Designing an antibody against a RusA family endodeoxyribonuclease

The target is a bacterial RusA family crossover junction endodeoxyribonuclease: MLPFEFIVTGSPVSLQTNNRTLLQNWKAKVRQAALDRLPVGASPIITPVRVIIAHYYKRQPPDIDNIIKPIIDGLNLVVYADDKQVTDLIVKRRNLKSLVNVQTIPAIIAQAFANDEPFVYVKIDVASEPFEL

The starting antibody Fv, with its heavy and light chains each numbered sequentially, is: VH: EVQLQESGPSLVKPSQTLSLTCSVTGDSVTNQAWSWIRKFPGNKLEYMGYITLSGSTYYHPSLKSRISITRDTSKNQYYLQLNSVTTEDTATYYCASALGTVWGAGTTVTVSS VL: DIVLTQSPATLSVTPGDSVSLSCRASQSVVIDLHWYQQKSHESPRLLIKYRKTLLSGIPSRFSGSGSGTDFTLSINSVETEDFGMYFCQQFDDDHSTFGGGTKLEIK

Co-folded model of the target and the binder:
Amino acid sequence: MLPFEFIVTGSPVSLQTNNRTLLQNWKAKVRQAALDRLPVGASPIITPVRVIIAHYYKRQPPDIDNIIKPIIDGLNLVVYADDKQVTDLIVKRRNLKSLVNVQTIPAIIAQAFANDEPFVYVKIDVASEPFEL
Amino acid sequence: EVQLQESGPSLVKPSQTLSLTCSVTGDSVTNQAWSWIRKFPGNKLEYMGYITLSGSTYYHPSLKSRISITRDTSKNQYYLQLNSVTTEDTATYYCASALGTVWGAGTTVTVSS
Amino acid sequence: DIVLTQSPATLSVTPGDSVSLSCRASQSVVIDLHWYQQKSHESPRLLIKYRKTLLSGIPSRFSGSGSGTDFTLSINSVETEDFGMYFCQQFDDDHSTFGGGTKLEIK
Repeated sequence: MLPFEFIVTGSPVSLQTNNRTLLQNWKAKVRQAALDRLPVGASPIITPVRVIIAHYYKRQPPDIDNIIKPIIDGLNLVVYADDKQVTDLIVKRRNLKSLVNVQTIPAIIAQAFANDEPFVYVKIDVASEPFEL
Repeated sequence: EVQLQESGPSLVKPSQTLSLTCSVTGDSVTNQAWSWIRKFPGNKLEYMGYITLSGSTYYHPSLKSRISITRDTSKNQYYLQLNSVTTEDTATYYCASALGTVWGAGTTVTVSS
Repeated sequence: DIVLTQSPATLSVTPGDSVSLSCRASQSVVIDLHWYQQKSHESPRLLIKYRKTLLSGIPSRFSGSGSGTDFTLSINSVETEDFGMYFCQQFDDDHSTFGGGTKLEIK
């Protein structure tokens, strides 16, 4: 099942928001995007995982560290059985307006990139080797 | 194939502690989140709480002061302890995976003097 | 605590009828609503997770819909094996509640 990859359209909600409804809706949107890509009858992963989060934004994104927890929590008991299984985390943000003349676009993000609207790419993969820095 | 089996007393006196065991076969108790759920006379279900893969616990707010869920990896079991029981704790008790994909057969516990 | 209100309390039907069971939440649960069946003398059985996803082995005559506060379990052409109790459940990050149930019985 690994690597497991999906796209969530829209802008991520910051952990710091005062709007609980907005945060709940974002977490549910992340969860639904993962559910849409999971095989029927898939069980949550029980081994250590590496998670890659890439926010492709157009304007004023949330602080990069504040987008992590809502996404990680949204996938708990869906993709992995316990969010403590996330042992490796890579978080990136990319300005869509700065992405010109791009040589290669991964197939999974090609449609979302062509729409020219913000999105989040998420990848869950096998955790890195113990001494890989 | 994961299977769950409840065990423990069928009769407990008021003010005593109810202790139940769930034996897990077909998987390690550390490979899932596990719950206790009870069904009262009258068909009302209550999700009592669960224990995560990492051992963190989450409890129904009305039970927090008297509930404990624990596990023993060497025996491949997890446990319910409910202190200071009353007749209102009379129910059928189920062990189940936290999201309800696997259930035990249930055990009926009567609290009576 | 999120309160789940199921209606009707009892639904009497003839095999072959199509039915809808309602579950309403006191606060939005967005998509985090699940459906269980419990027949007499059996343990509960998860039918549908996250409002609309059927579990493996559940007949396609079962379906779920809704979001937010209003959710529906539908059974298209009820079979004799479908009679029993139906419960909705919400499960957010750290705790869960069940609805009071709907009894589906033969008319």

All structures here are modeled, so every effect on binding is a prediction rather than a measurement.

1. Heavy N31, in CDR-H1, rests against I46 in a target loop. Is heavy N31→M likely to improve, impair or maintain binding? It likely impairs it. Methionine touches the same isoleucine and finds no further partner. A greasier side chain might seem a natural match for I46, but its extra length and flexibility apparently earn nothing here. The starting antibody remains the working design.

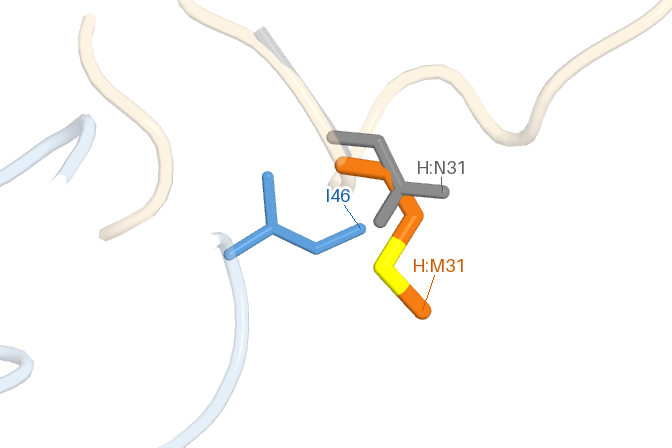
Heavy N31→M beside target I46, with the old side chain in gray, the new one in orange and target residues in blue. The close-ups each come from a single predicted structure, whose polar contacts are dashed; the description keeps to bonds found in a majority of the models.

2. Light D32, in CDR-L1, forms a salt bridge with R31 on a target helix. Would light D32→E be a step backward? Yes, predicted binding worsens sharply, and the swap is dropped. The model cannot place this antibody reliably, so there are no new contacts to read. Glutamate keeps the charge but adds a carbon, which suggests that reach matters at this position.

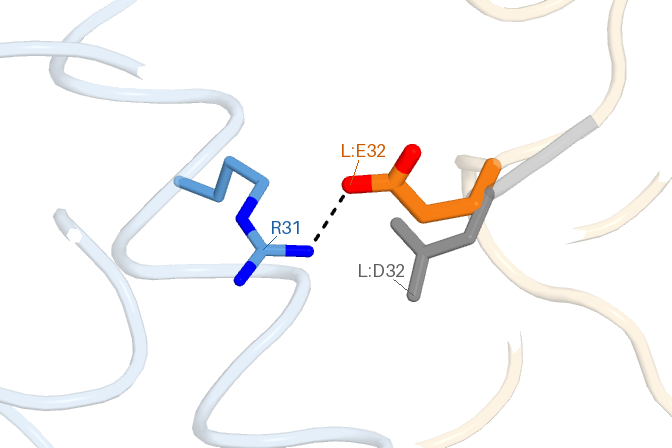
Light D32→E near target R31.

3. Light V30, in the same loop, lies against the target's helical residues Q24 and A28. What is the verdict on light V30→A: tighter, looser or the same? Tighter, by the prediction. Alanine keeps the contact with Q24 and gives up A28, while nearby light S28 gains a hydrogen bond to Q24. Across the interface, heavy L53 slips off target D82. Trimming the side chain may let CDR-L1 settle into a better hydrogen-bonding position. This becomes the working design.

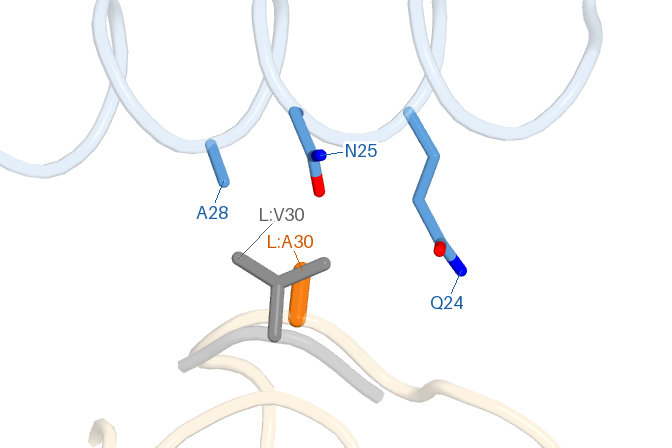
Light V30→A with target Q24, N25 and A28.

4. Light I31 nestles against target A28, R31 and Q32. Should light I31→D be a priority when choosing antibodies to make? No, predicted binding falls steeply, and isoleucine stays. Aspartate keeps those neighbors, adds a salt bridge to R31 and hydrogen-bonds to Q32. Some contacts appear elsewhere too, but light D32 loses its own bridge to R31, light S28 loses a hydrogen bond to Q24, and heavy L99 leaves target L77. The new acid seems to compete with its neighbor for the arginine while giving up useful hydrophobic surface.

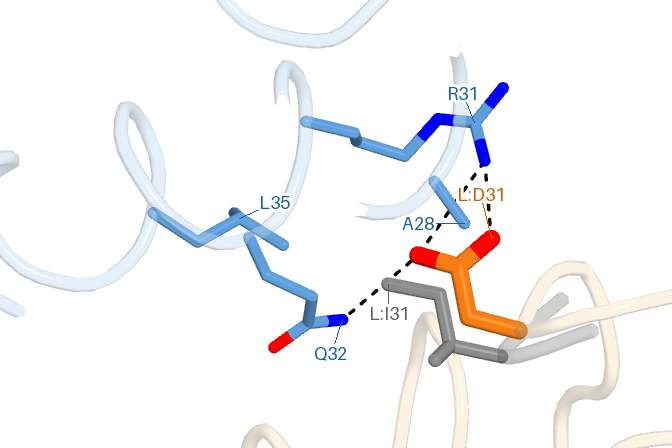
Light I31→D with target A28, R31, Q32 and L35.

5. Light A30 now touches only target Q24. What impact does light A30→I have on binding strength? Computed strength decreases greatly, so alanine is kept. Isoleucine spreads across target Q24, N25 and A28, but light S28 loses its hydrogen bonds to Q24. Alanine, valine and isoleucine fare progressively worse here, suggesting that bulk pushes the loop out of position even as it touches more of the helix.

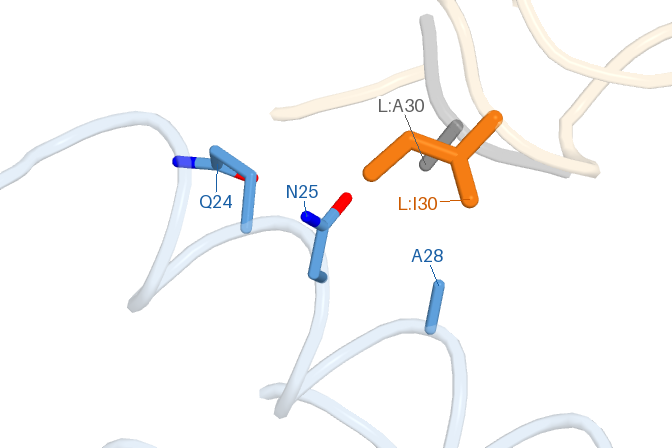
Light A30→I with target Q24, N25 and A28.

6. Light S28 hydrogen-bonds to target Q24, partly through backbone atoms. Would you expect light S28→Y to improve, impair or maintain binding? It is expected to impair it severely, and is set aside. Tyrosine lies along target T21, Q24 and N25 and hydrogen-bonds to N25, but the bonds to Q24 disappear, as does light A30's contact there. The broad ring apparently cannot replace the close polar fit of serine.

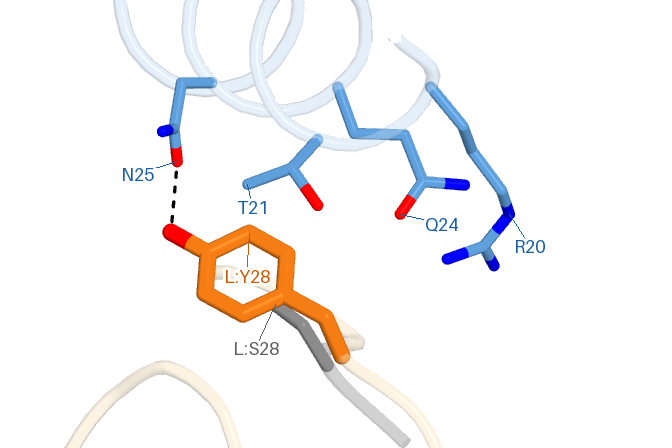
Light S28→Y with target R20, T21, Q24 and N25.

7. Light D32 still pairs with target R31. Would light D32→Y set the antibody back? Yes, modeled binding is far weaker, and the working design is unchanged. No trustworthy arrangement of the complex emerges. An aromatic ring can stack against arginine, but this result and the earlier one with glutamate suggest that the site tolerates larger side chains poorly.

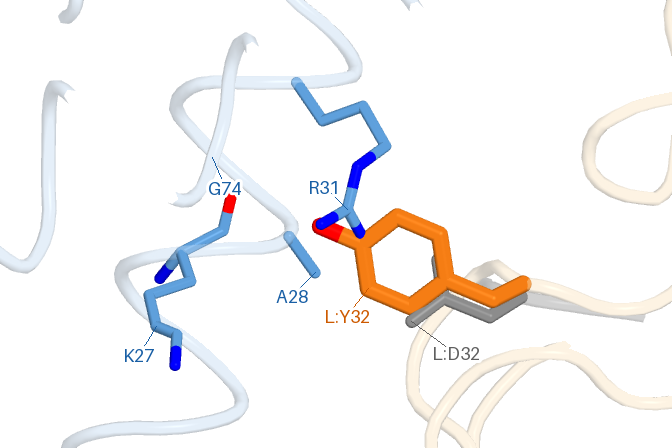
Light D32→Y, laid onto the earlier design's pose, with target K27, A28, R31 and G74.

8. Heavy T52, in CDR-H2, hydrogen-bonds to D82 in a target loop. Does heavy T52→I make binding tighter, looser or the same? Much looser, in the model, so threonine stays. Isoleucine still touches D82 but has no hydroxyl to offer. Putting hydrocarbon against a carboxylate in place of a hydrogen-bond donor is probably the cost.

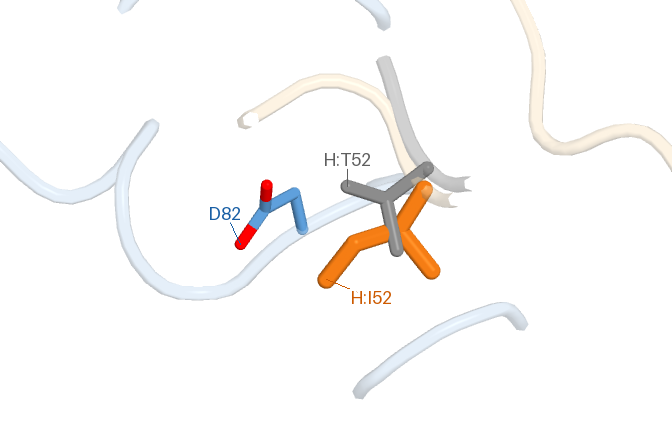
Heavy T52→I beside target D82.

9. Heavy A33, in CDR-H1, only grazes target L77. Does heavy A33→P deserve priority? Yes, predicted binding rises, and proline joins the working design. It too only brushes L77, although heavy L53 regains its contact with target D82. The direct contacts do not explain the gain. Proline restricts the backbone and may steady CDR-H1 and the neighboring loop in a useful shape.

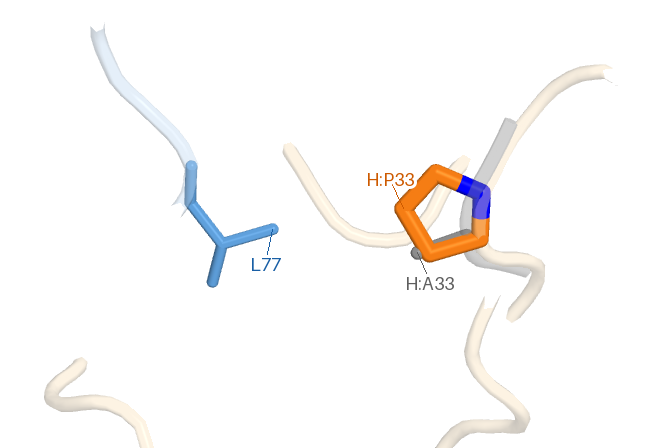
Heavy A33→P near target L77.

10. In the working design, light D93 in CDR-L3 sits close to target D73, another acid. How does light D93→E affect binding strength? Predicted strength is essentially unaffected, and aspartate is retained. Glutamate also ends up near D73, so the swap presumably leaves the repulsion between like charges much as it was.

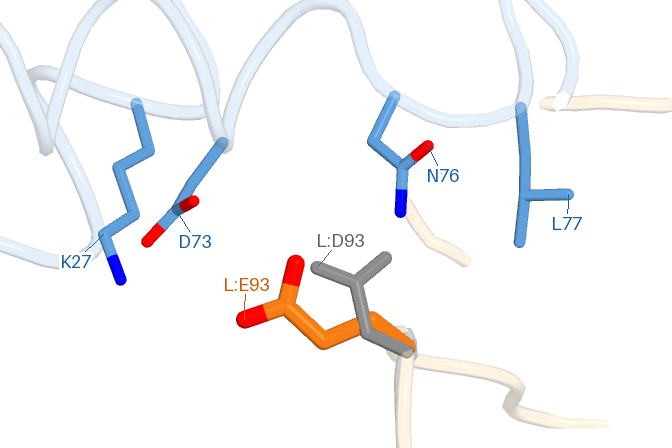
Light D93→E with target K27, D73, N76 and L77.

11. Heavy T52 still donates its hydrogen bond to target D82. Is heavy T52→H likely to improve, impair or maintain binding? It likely impairs it badly, and is not kept. Histidine makes only glancing contact with D82, and heavy S54 loses its hydrogen bonds to that residue as well. Histidine can be a donor, so polarity alone seems insufficient. Taken with the isoleucine result, this points to a need for a compact donor that lets CDR-H2 close around the aspartate.

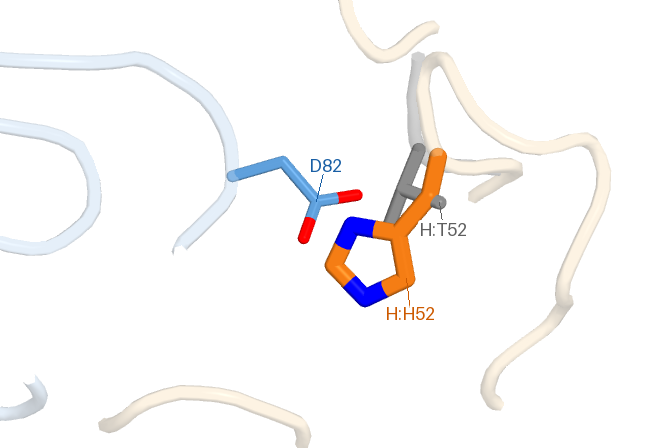
Heavy T52→H beside target D82.

12. Light Y50, in CDR-L2, lies against target R31, L35 and V78, spanning the helix and a loop. Would light Y50→I be a step backward? Yes, computed binding is much worse, and tyrosine stays. The model finds no dependable way to dock this design. Isoleucine is hydrophobic, but it probably lacks the reach and flat face needed to cover this patch.

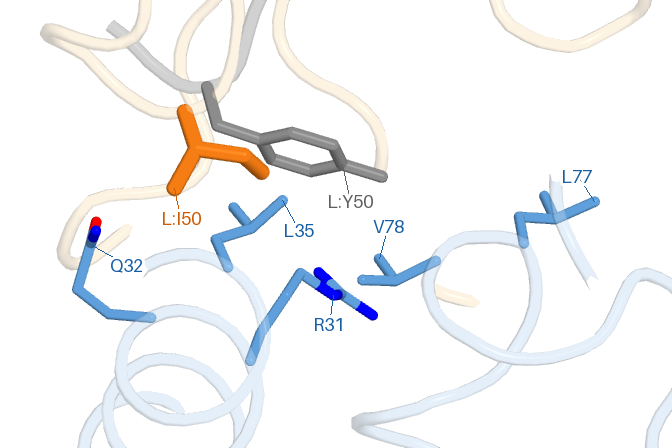
Light Y50→I with target R31, Q32, L35, L77 and V78.

13. Light S28 remains hydrogen-bonded to target Q24. What is your verdict on light S28→A: tighter, looser or the same? Far looser, the prediction says, so serine is kept. Alanine holds no lasting contact with the target, light A30 leaves Q24, and light Y50 leaves target V78. Light D93 gains a salt bridge to target K27 and light D32 leans on target R31, without making up the loss. Since both a smaller and a larger residue fare badly, the serine's well-placed hydroxyl seems to anchor this end of the loop.

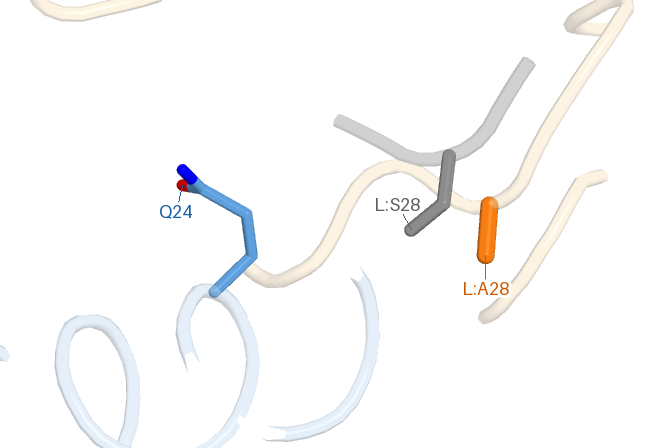
Light S28→A near target Q24.

14. Light D32 holds its salt bridge to target R31. Should light D32→N be high on the list to make? Yes, predicted binding rises, and this becomes the working design. Asparagine hydrogen-bonds to R31, light D92 in CDR-L3 gains salt bridges to target K27 and R31, and light D93 no longer sits close to target D73. Unlike glutamate or tyrosine, asparagine is about the size of aspartate. It plausibly preserves the fit while easing the crowding of negative charge, leaving light D92 free to engage the helix.

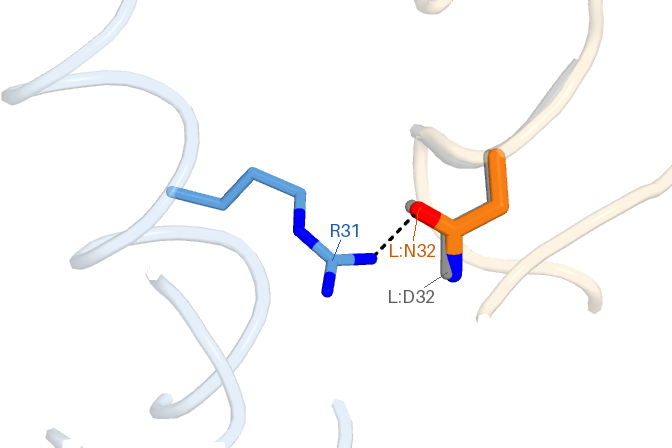
Light D32→N beside target R31.

15. Heavy L53, in CDR-H2, rests on the target's loop residues I46, A81 and D82. What does heavy L53→M do to binding strength? The modeled strength is about the same, and leucine stays. Methionine keeps I46 and A81 but loses D82. Either hydrophobic side chain seems able to cover the nonpolar part of this patch.

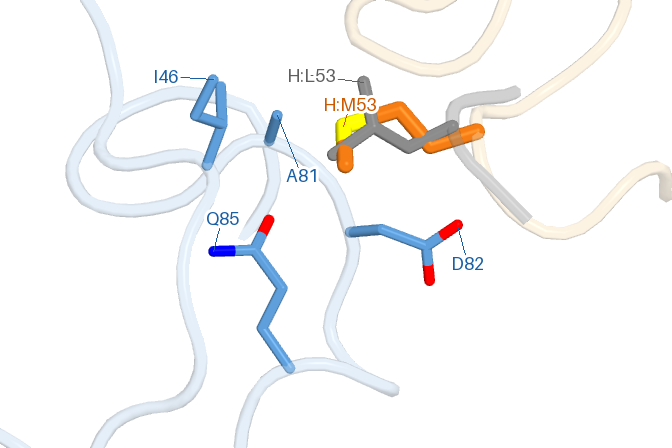
Heavy L53→M with target I46, A81, D82 and Q85.

16. Light N32 hydrogen-bonds to target R31. Do you expect light N32→E to improve, impair or maintain binding? It is predicted to impair it greatly, so asparagine remains. Glutamate lies against R31 and forms a salt bridge with it, but light D92 loses its bridges to target K27 and R31, and light D93 takes them over. Glutamate has now fared badly in both settings, which suggests that its length disturbs the fit. Its charge may also upset the pairing of the nearby acids.

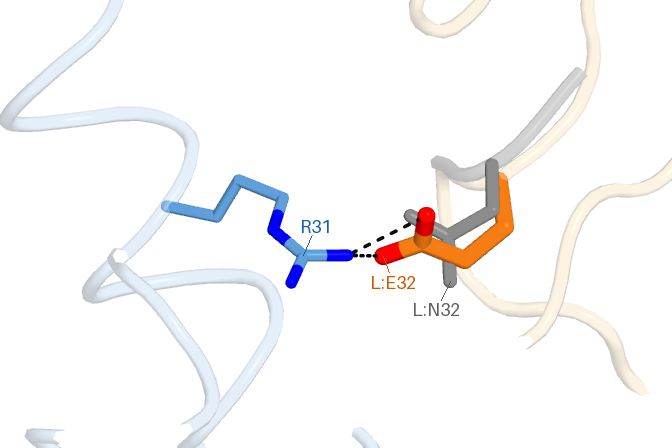
Light N32→E beside target R31.

The best overall is design 14, which carries heavy A33→P + light V30→A + light D32→N. It is predicted to bind far better than the starting antibody, and its interface is modeled with confidence.

Its sequence is: VH: EVQLQESGPSLVKPSQTLSLTCSVTGDSVTNQPWSWIRKFPGNKLEYMGYITLSGSTYYHPSLKSRISITRDTSKNQYYLQLNSVTTEDTATYYCASALGTVWGAGTTVTVSS VL: DIVLTQSPATLSVTPGDSVSLSCRASQSVAINLHWYQQKSHESPRLLIKYRKTLLSGIPSRFSGSGSGTDFTLSINSVETEDFGMYFCQQFDDDHSTFGGGTKLEIK

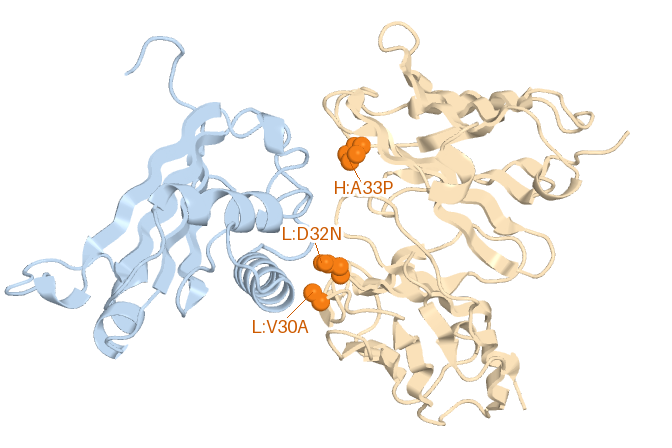
The final complex, with the target in pale blue, the antibody in pale orange and the side chains that differ from the start as orange spheres.

Along the target's helix from Q24 to L35, the predictions favor a closely fitted light chain. Target Q24 is best met by serine at light 28, with a small residue such as alanine at light 30. Hydrophobic light I31 suits target A28, R31 and Q32, and aromatic light Y50 spans target R31, L35 and V78. For the basic pair K27 and R31, the favored arrangement is a short, neutral hydrogen-bonding residue at light 32, with light D92 supplying the charge.

On the target's loops, the predictions favor compact hydroxyl-bearing residues around D82, namely heavy T52 and S54, of which only T52 was varied. Leucine or methionine at heavy 53 covers target I46 and A81, asparagine is preferred to methionine at heavy 31, and proline to alanine at heavy 33. Heavy L99 and light F91 against target L77, and light R51's hydrogen bond to target Q32, also belong to the modeled interface, but these positions were never swapped.

The predictions argue against added bulk at light 28, 30 and 32 or heavy 52, against removing the hydroxyl at light 28 or heavy 52, and against trading the ring at light 50 for isoleucine. They also discourage aspartate at light 31 and glutamate at light 32, however inviting target R31 looks. On this surface they favor a new contact only when it leaves the neighboring fit intact.